# Design review: a nanobody against Leptospirillum ThiS

Target, the thiamine biosynthesis protein ThiS: MDPEIHLSIPHPERTLTVVNHQTGTTLHLKPVKTVQALLRVLGLTPETVLVIQEDALLCDDDPLDPERPVEVRPVISGGSRP

Starting nanobody (VHH): QVQLQESGGGSVQAGGSLKLSCAASGRTSGIVEMGWFRQAPGQDREFVATILINGATYYADSVKGRFTISRDNAKNTGYLQMNSLKPEDTAVYYCAADTADSDYWGDEFDYWGQGTQVTVSS

The predicted pose of the binder on its target:
Amino acid sequence: MDPEIHLSIPHPERTLTVVNHQTGTTLHLKPVKTVQALLRVLGLTPETVLVIQEDALLCDDDPLDPERPVEVRPVISGGSRP
Amino acid sequence: QVQLQESGGGSVQAGGSLKLSCAASGRTSGIVEMGWFRQAPGQDREFVATILINGATYYADSVKGRFTISRDNAKNTGYLQMNSLKPEDTAVYYCAADTADSDYWGDEFDYWGQGTQVTVSS
């Protein structure tokens, strides 16, 4: 009898796909839980990039869906925005 | 420090329905995933369903099409609607939660409820 507590979770993919549109590269990272965690891992500041998943722009505190690609795009500075 | 409390368990005839609730309290603002697991007597605990805070859901094959997980973030409460219940669904059902205190998704949940009994008679 194997009485081990073993949880078989169909957890999201263990690799988060990150599409970096500035460099045209695709990264495969250990899945992070939030946008803030993603940016920390990538060494990016929130003010310099847009983070998009499923056509939605995400905020720093937003969770990430680990089964879907996340897109990182540079912020295009238009200059005089408030 | 998250506390979870399940409710809504009970007895039902095969083909019937039950809706389970999981109320979270404590540091609930950090919950990024809630899930349901079940354990029949003499068996290992098995995964049933999870829901991420952004609404994505995942189900065990044995319950797909019959069970629906949902949550109300404002109330910090998760739900499991169980339809077309079968005797093999009889188990203690546990709510579980994972938080954003760590940066990475894991295979395990850190917080567990006490369980609620579901009994499906033929």

The site consisted mostly of target loops, around L7–R14, K30–T34 and P63–R68, with a helix bearing A37, R40 and V41. In the starting design, the binder's framework covered target L7 and I9, CDR2 lay against target P63 and E67, and CDR3 gathered around target K33. Residues are numbered sequentially along each chain, not by an antibody scheme.

All structures and binding effects here were computed, not measured in a laboratory. Each mutant was made from, and compared with, the best design so far, called the working design.

## 1. Y58→I and Y104→Q

With Y58→I and Y104→Q, binding was predicted to be poorer than for the starting design. In CDR2, Y58 had touched target P12 and hydrogen-bonded to E67, while Y104 in CDR3 had rested on target K30 and V32. The mutant could not be placed reliably. Losing aromatic surface may have hurt, but neither mutation could be singled out.

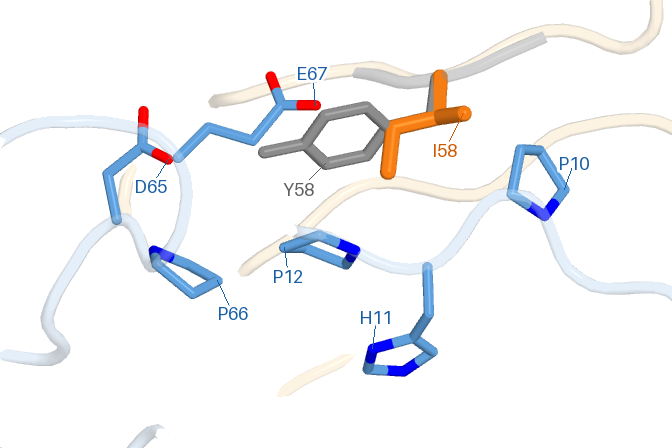
Y58→I overlaid on the earlier pose, with the old side chain gray, the new one orange and target residues, including P12 and E67, blue. Here and below, any dashes link polar atoms that lie close in one sampled model; the text follows the consensus of the predictions, so the two can differ.

## 2. D103→Y and Y104→F

The mutant with D103→Y and Y104→F looked, in prediction, like a worse binder than the working design. In CDR3, D103 had paired with the backbone of target K33, touched A37 and formed a salt bridge with R40. The mutations removed its charge and the neighbouring tyrosine's hydroxyl, but no dependable pose emerged to show which change mattered.

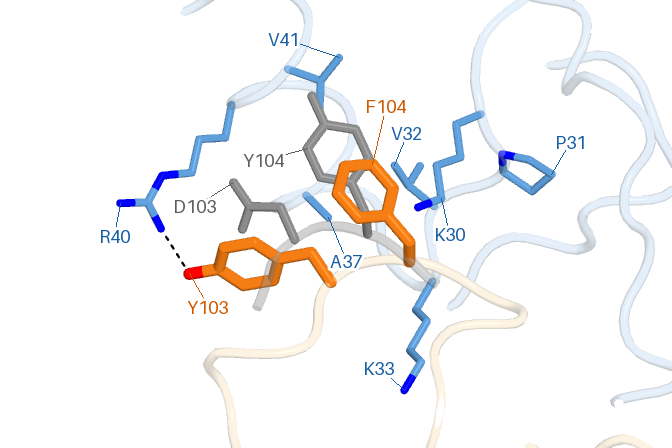
D103→Y and Y104→F beside target K30, V32, K33 and R40.

## 3. N54→D

With N54→D, the predicted affinity fell. N54, in CDR2, had only grazed target D65. The mutant's placement was uncertain, although repulsion between the new carboxylate and that aspartate would be a reasonable explanation.

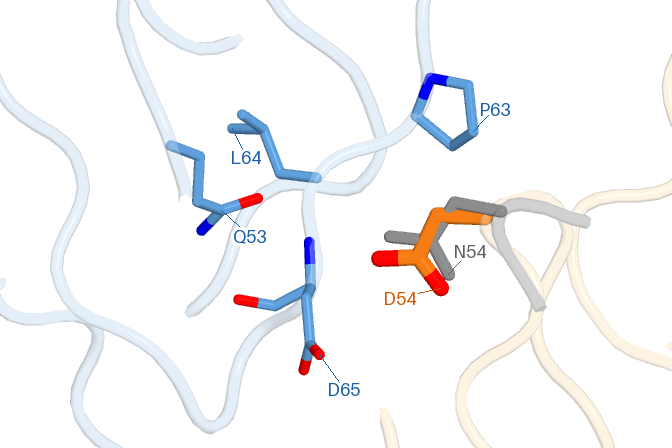
N54→D overlaid on the earlier pose, near target P63, L64 and D65.

## 4. N54→R

Once N54→R was made, binding was expected to be better, and this mutant became the working design. Where asparagine had scarcely reached target D65, arginine lay along P63, L64 and D65. Its length and positive charge probably suited this acidic loop better than a short amide or acid did.

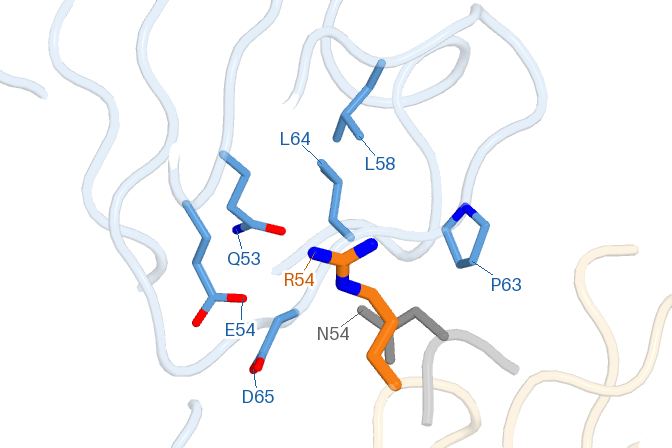
N54→R with target E54, P63, L64 and D65.

## 5. Y58→F

The Y58→F mutant was modelled as neither a better nor a worse binder, so tyrosine stayed. Phenylalanine gave up the packing and hydrogen bond with target E67, but remained against H11 and touched P12. The hydroxyl therefore seemed dispensable while a ring still met this loop.

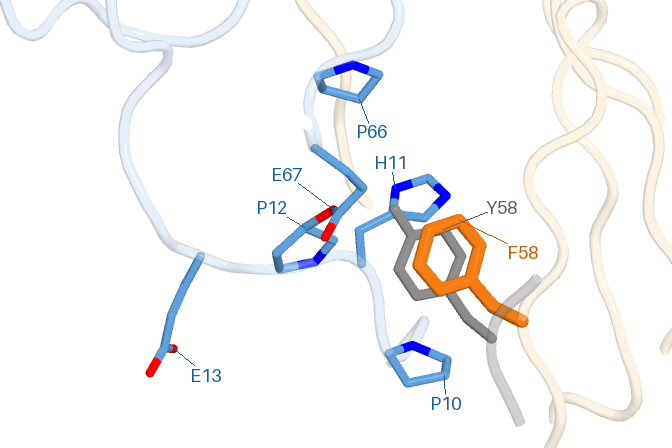
Y58→F among target H11, P12 and E67.

## 6. L52→N

With L52→N, the computed affinity fell sharply. L52 in CDR2 had rested against target P66, and the mutant had no trustworthy pose. Asparagine is close to leucine in size but polar, so it was probably a poor partner for the nonpolar proline ring.

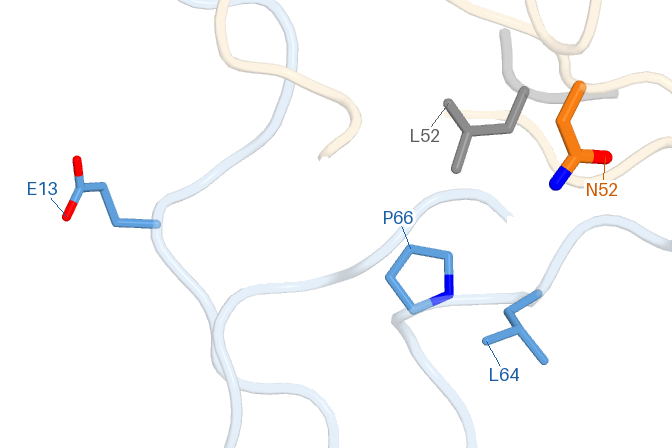
L52→N near target E13, L64 and P66.

## 7. T50→N

After T50→N, binding was predicted to be poorer. This CDR2 threonine had brushed target I9 and H11, whereas asparagine brushed R14. Such faint contacts did not explain the decline.

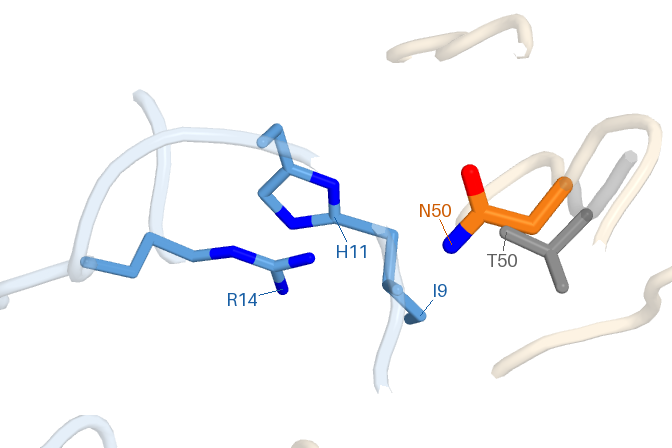
T50→N with target I9, H11 and R14.

## 8. V32→L, S102→F and D107→L

The mutant combining V32→L, S102→F and D107→L looked like a worse binder in the predictions. In CDR1, L32 kept contact with target K33 and added P63. In CDR3, F102 held target K33 through a backbone hydrogen bond, while L107 lost the aspartate's contact with target L7.

The binder also shifted. Its D110 gained a salt bridge to target K33, but its F47, L52 and R54 came away from target P10, P66 and P63, respectively. Those scattered losses may have outweighed the gains.

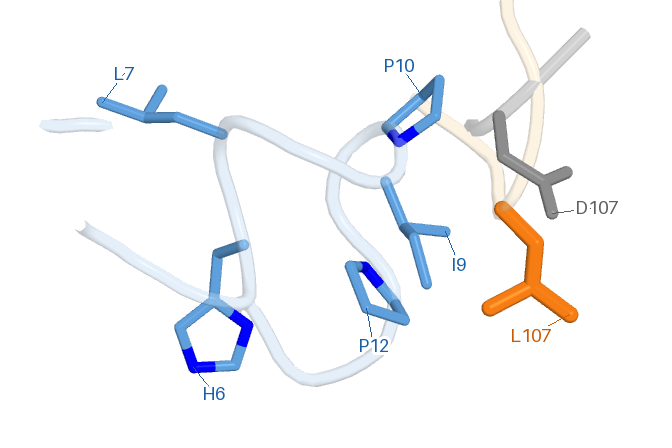
D107→L near target H6, L7 and I9.

## 9. D103→E, D107→I and E108→S

With D103→E, D107→I and E108→S, the predicted affinity dropped steeply. These CDR3 acids had played different parts: D103 bound target K33 and R40, D107 touched target L7, and E108 lay on target H6, close to the like-charged E4. Any relief of that repulsion was apparently insufficient. Without a reliable pose, the cause of the drop remained open.

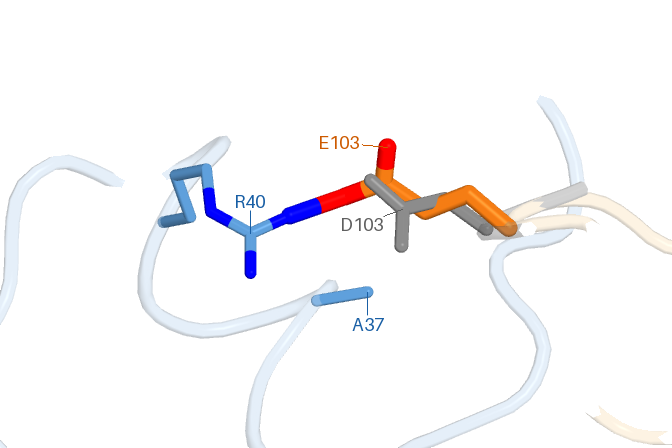
D103→E beside target A37 and R40.

## 10. A56→R

Once A56→R was made, binding was expected to improve, and the mutation was carried forward. The CDR2 alanine had hardly reached target D65 and E67, whereas arginine lay against both and formed salt bridges with them. This charge pairing probably outweighed its closeness to the positive target R68 and the loss of binder R54's packing on target D65.

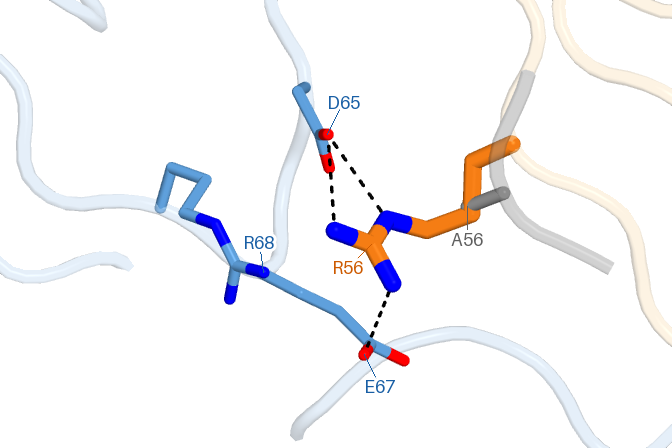
A56→R with target D65, E67 and R68.

## 11. Y58→H and W105→Y

The mutant with Y58→H and W105→Y was modelled as a better binder and became the working design. H58 packed less widely than tyrosine but kept the contact with target P12 and the hydrogen bond to E67. In CDR3, Y105 preserved tryptophan's backbone pairing with target P31 and its packing on P31, V32, K33 and P66, while its side-chain hydrogen bond moved from the backbone of target V32 to that of L64.

Binder L52 and R54 gained contact with target D65, and binder R56 with target R68, although binder E33 lost its hydrogen bond to target H11. A closer CDR2 fit may have helped, but the credit could not be divided between the mutations.

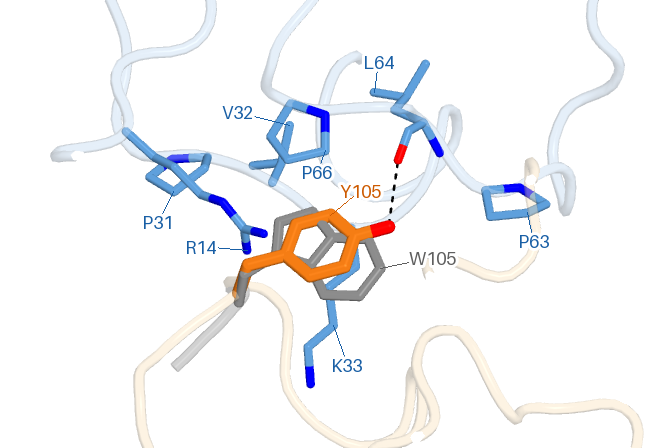
W105→Y among target P31, V32, K33, L64 and P66.

## 12. R56→A, H58→D and Y105→W

With R56→A, H58→D and Y105→W, the computed affinity fell a long way. A56 lost arginine's salt bridges, by then with target E54 and D65, and D58 found no lasting partner. W105 resumed its earlier contacts. Binder R54 also let go of target E54, L64 and D65, though binder D107 gained a backbone bond to target I9. Removing a positive charge and adding a negative one beside the acidic patch was a plausible cause.

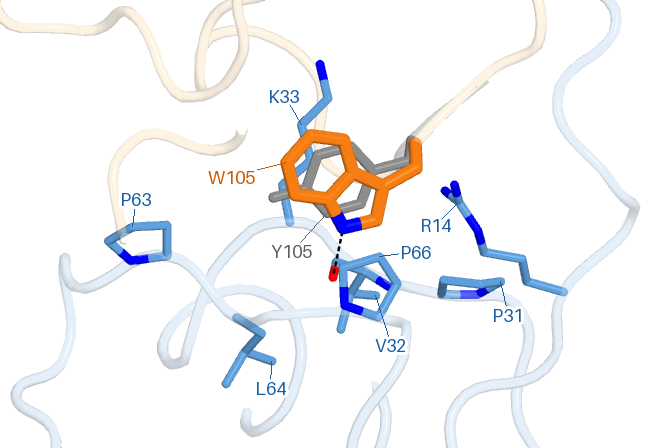
Y105→W with target P31, V32, L64 and P66.

## 13. S102→Y

After S102→Y, binding was predicted to be weaker. Serine's hydrogen bond to target K33 gave way to a backbone one, and binder Y104 gained one too, but the new ring found nothing to pack against. In CDR2, L52 lost target D65, and R54 lost target Q53 and E54. The aromatic bulk may have unsettled the fit elsewhere.

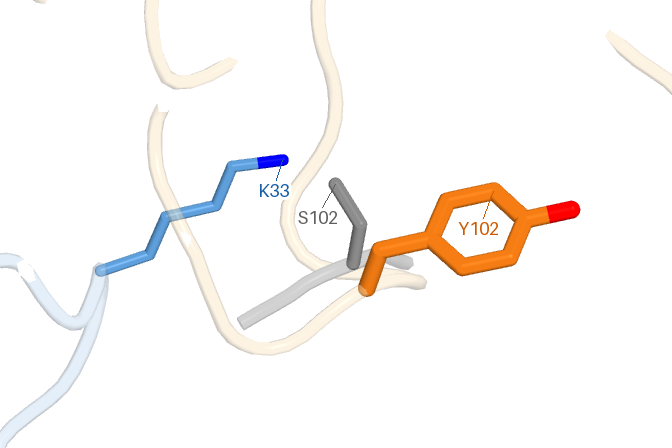
S102→Y beside target K33.

## 14. L52→N, S102→D and Y104→L

The mutant carrying L52→N, S102→D and Y104→L looked, in prediction, like a worse binder. N52 exchanged packing on target D65 and P66 for hydrogen bonds to D65 and E67. D102 formed a salt bridge with target K33, and L104 still touched target K30 and V32. Binder H58 gained target H11, while binder R54 traded target Q53, E54 and L64 for a bond to the P63 backbone. As in mutant 6, losing the leucine was suspect, and new polar bonds did not appear to compensate.

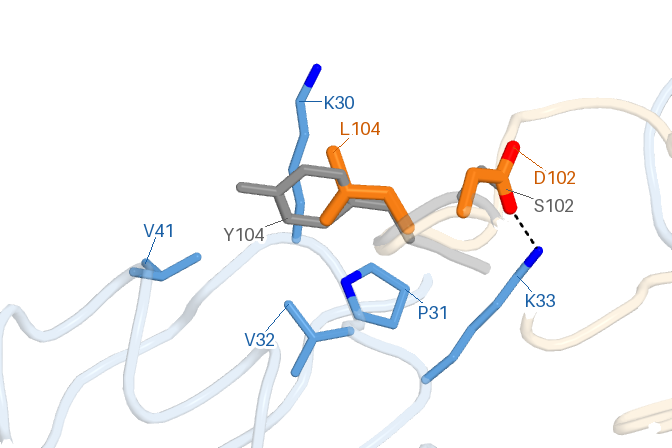
Y104→L and S102→D near target K30, V32 and K33.

## 15. E33→D and E108→L

With E33→D and E108→L, the predicted affinity fell sharply. In CDR1, E33 had formed a salt bridge with target R14, which the shorter aspartate barely reached. Binder E108 had lacked a steady partner, and leucine only skimmed target D2 and L7. Binder R54 also lost target E54, P63 and L64. Reach may matter as much as charge at position 33, though that mutation was not tried alone.

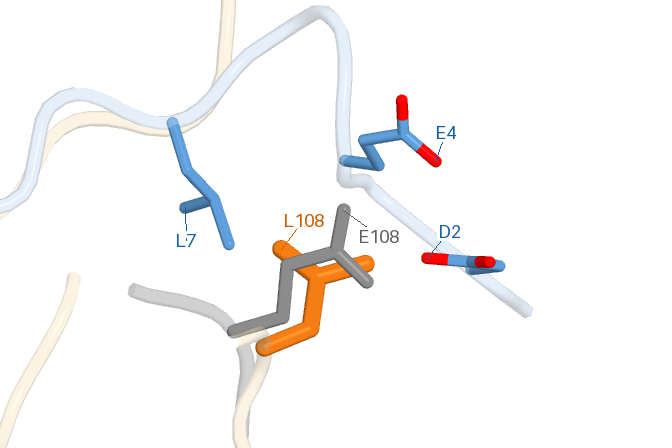
E108→L near target D2, E4 and L7.

## 16. I53→T and D103→R

Once I53→T and D103→R were made, binding was expected to be comparable, and neither was kept. In CDR2, T53 touched target P63 just as isoleucine had. R103 surrendered target A37 and the R40 salt bridge, but lay on target V32 and V41 and retained the backbone pairing with K33. Binder Y104 added contact with target P31. The salt bridge thus seemed replaceable, perhaps by the new packing.

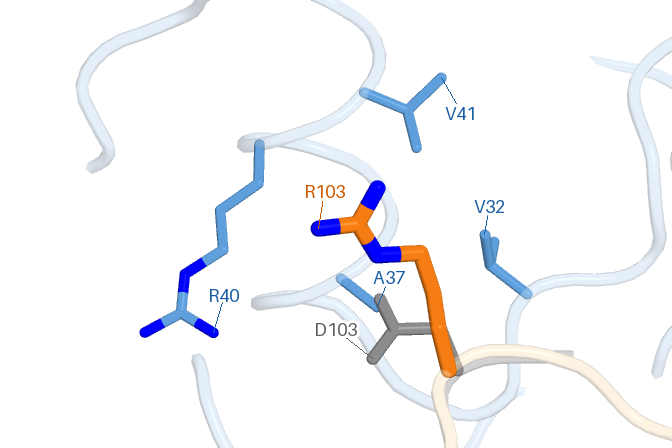
D103→R with target V32, A37, R40 and V41.

## 17. R54→Q, S102→R and G106→Q

The mutant with R54→Q, S102→R and G106→Q was modelled as a better binder, and all three were carried forward. Q54 gave up arginine's bonds to target Q53 and E54, but hydrogen-bonded to the backbone of P63 and L64 and still touched D65. An amide is well suited to such exposed backbone. In CDR3, R102 replaced serine's bond to target K33 with a backbone one, and Q106 had no steady contact where glycine had grazed target H11.

Binder D107 gained packing on target I9 and a salt bridge with R14, binder H58 gained target H11, and binder L52 lost target D65. The benefit may have been partly indirect, and no single mutation could claim it.

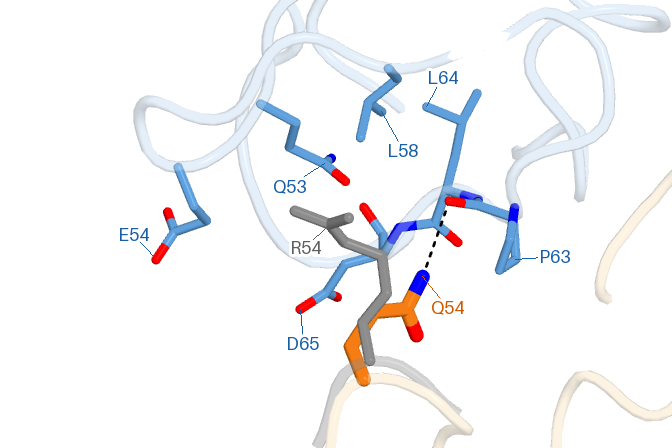
R54→Q with target Q53, E54, P63, L64 and D65.

## 18. D98→A

With D98→A, the computed affinity dropped steeply. This CDR3 aspartate had formed a salt bridge with target K33, which alanine scarcely touched. Binder D110 took up a bridge to that lysine and binder F37 gained target I9, but binder H58 and D107 lost contacts with target H11, and D107 also with target I9. The lysine seemed to need an acid at this particular position.

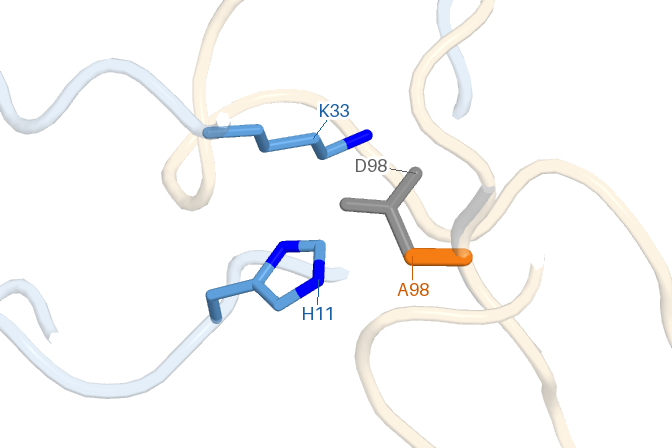
D98→A near target H11 and K33, with the old binder overlaid on the new pose.

## The final design and what the target wants

The best design was mutant 17, predicted to bind far better than the start, with a confidently modelled interface. It carried N54→Q, A56→R, Y58→H, S102→R, W105→Y and G106→Q.

Final sequence: QVQLQESGGGSVQAGGSLKLSCAASGRTSGIVEMGWFRQAPGQDREFVATILIQGRTHYADSVKGRFTISRDNAKNTGYLQMNSLKPEDTAVYYCAADTADRDYYQDEFDYWGQGTQVTVSS

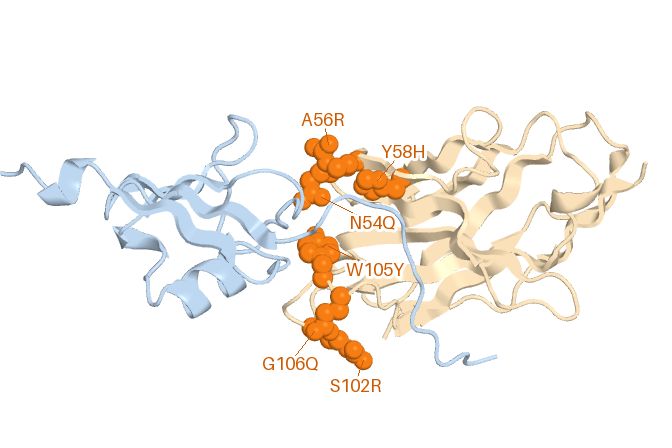
The whole final complex, with the target pale blue, the binder pale orange and side chains that differ from the start as orange spheres.

The predictions favored a CDR3 built around target K33: aspartate at 98, backbone pairing through 103 and 105, and an aromatic ring at 105 spanning target P31–K33 and P66. Position 103 appeared able to do without its acid.

Along target P63–E67, they favored a CDR2 with hydrophobic leucine at 52, a long hydrogen-bond donor such as glutamine or arginine at 54, arginine at 56 and a ring at 58. Binder E33 and D107 supplied acids for target R14. Binder F37, F47, F109 and W112 covered target L7–P10, but were never varied.

Single mutations argued against aspartate at binder position 54, asparagine at 50 or 52, tyrosine at 102 and alanine at 98. Combined mutations warned, less certainly, against shortening binder E33, replacing Y104, or putting an acid at 58 or a hydrophobic residue at 107.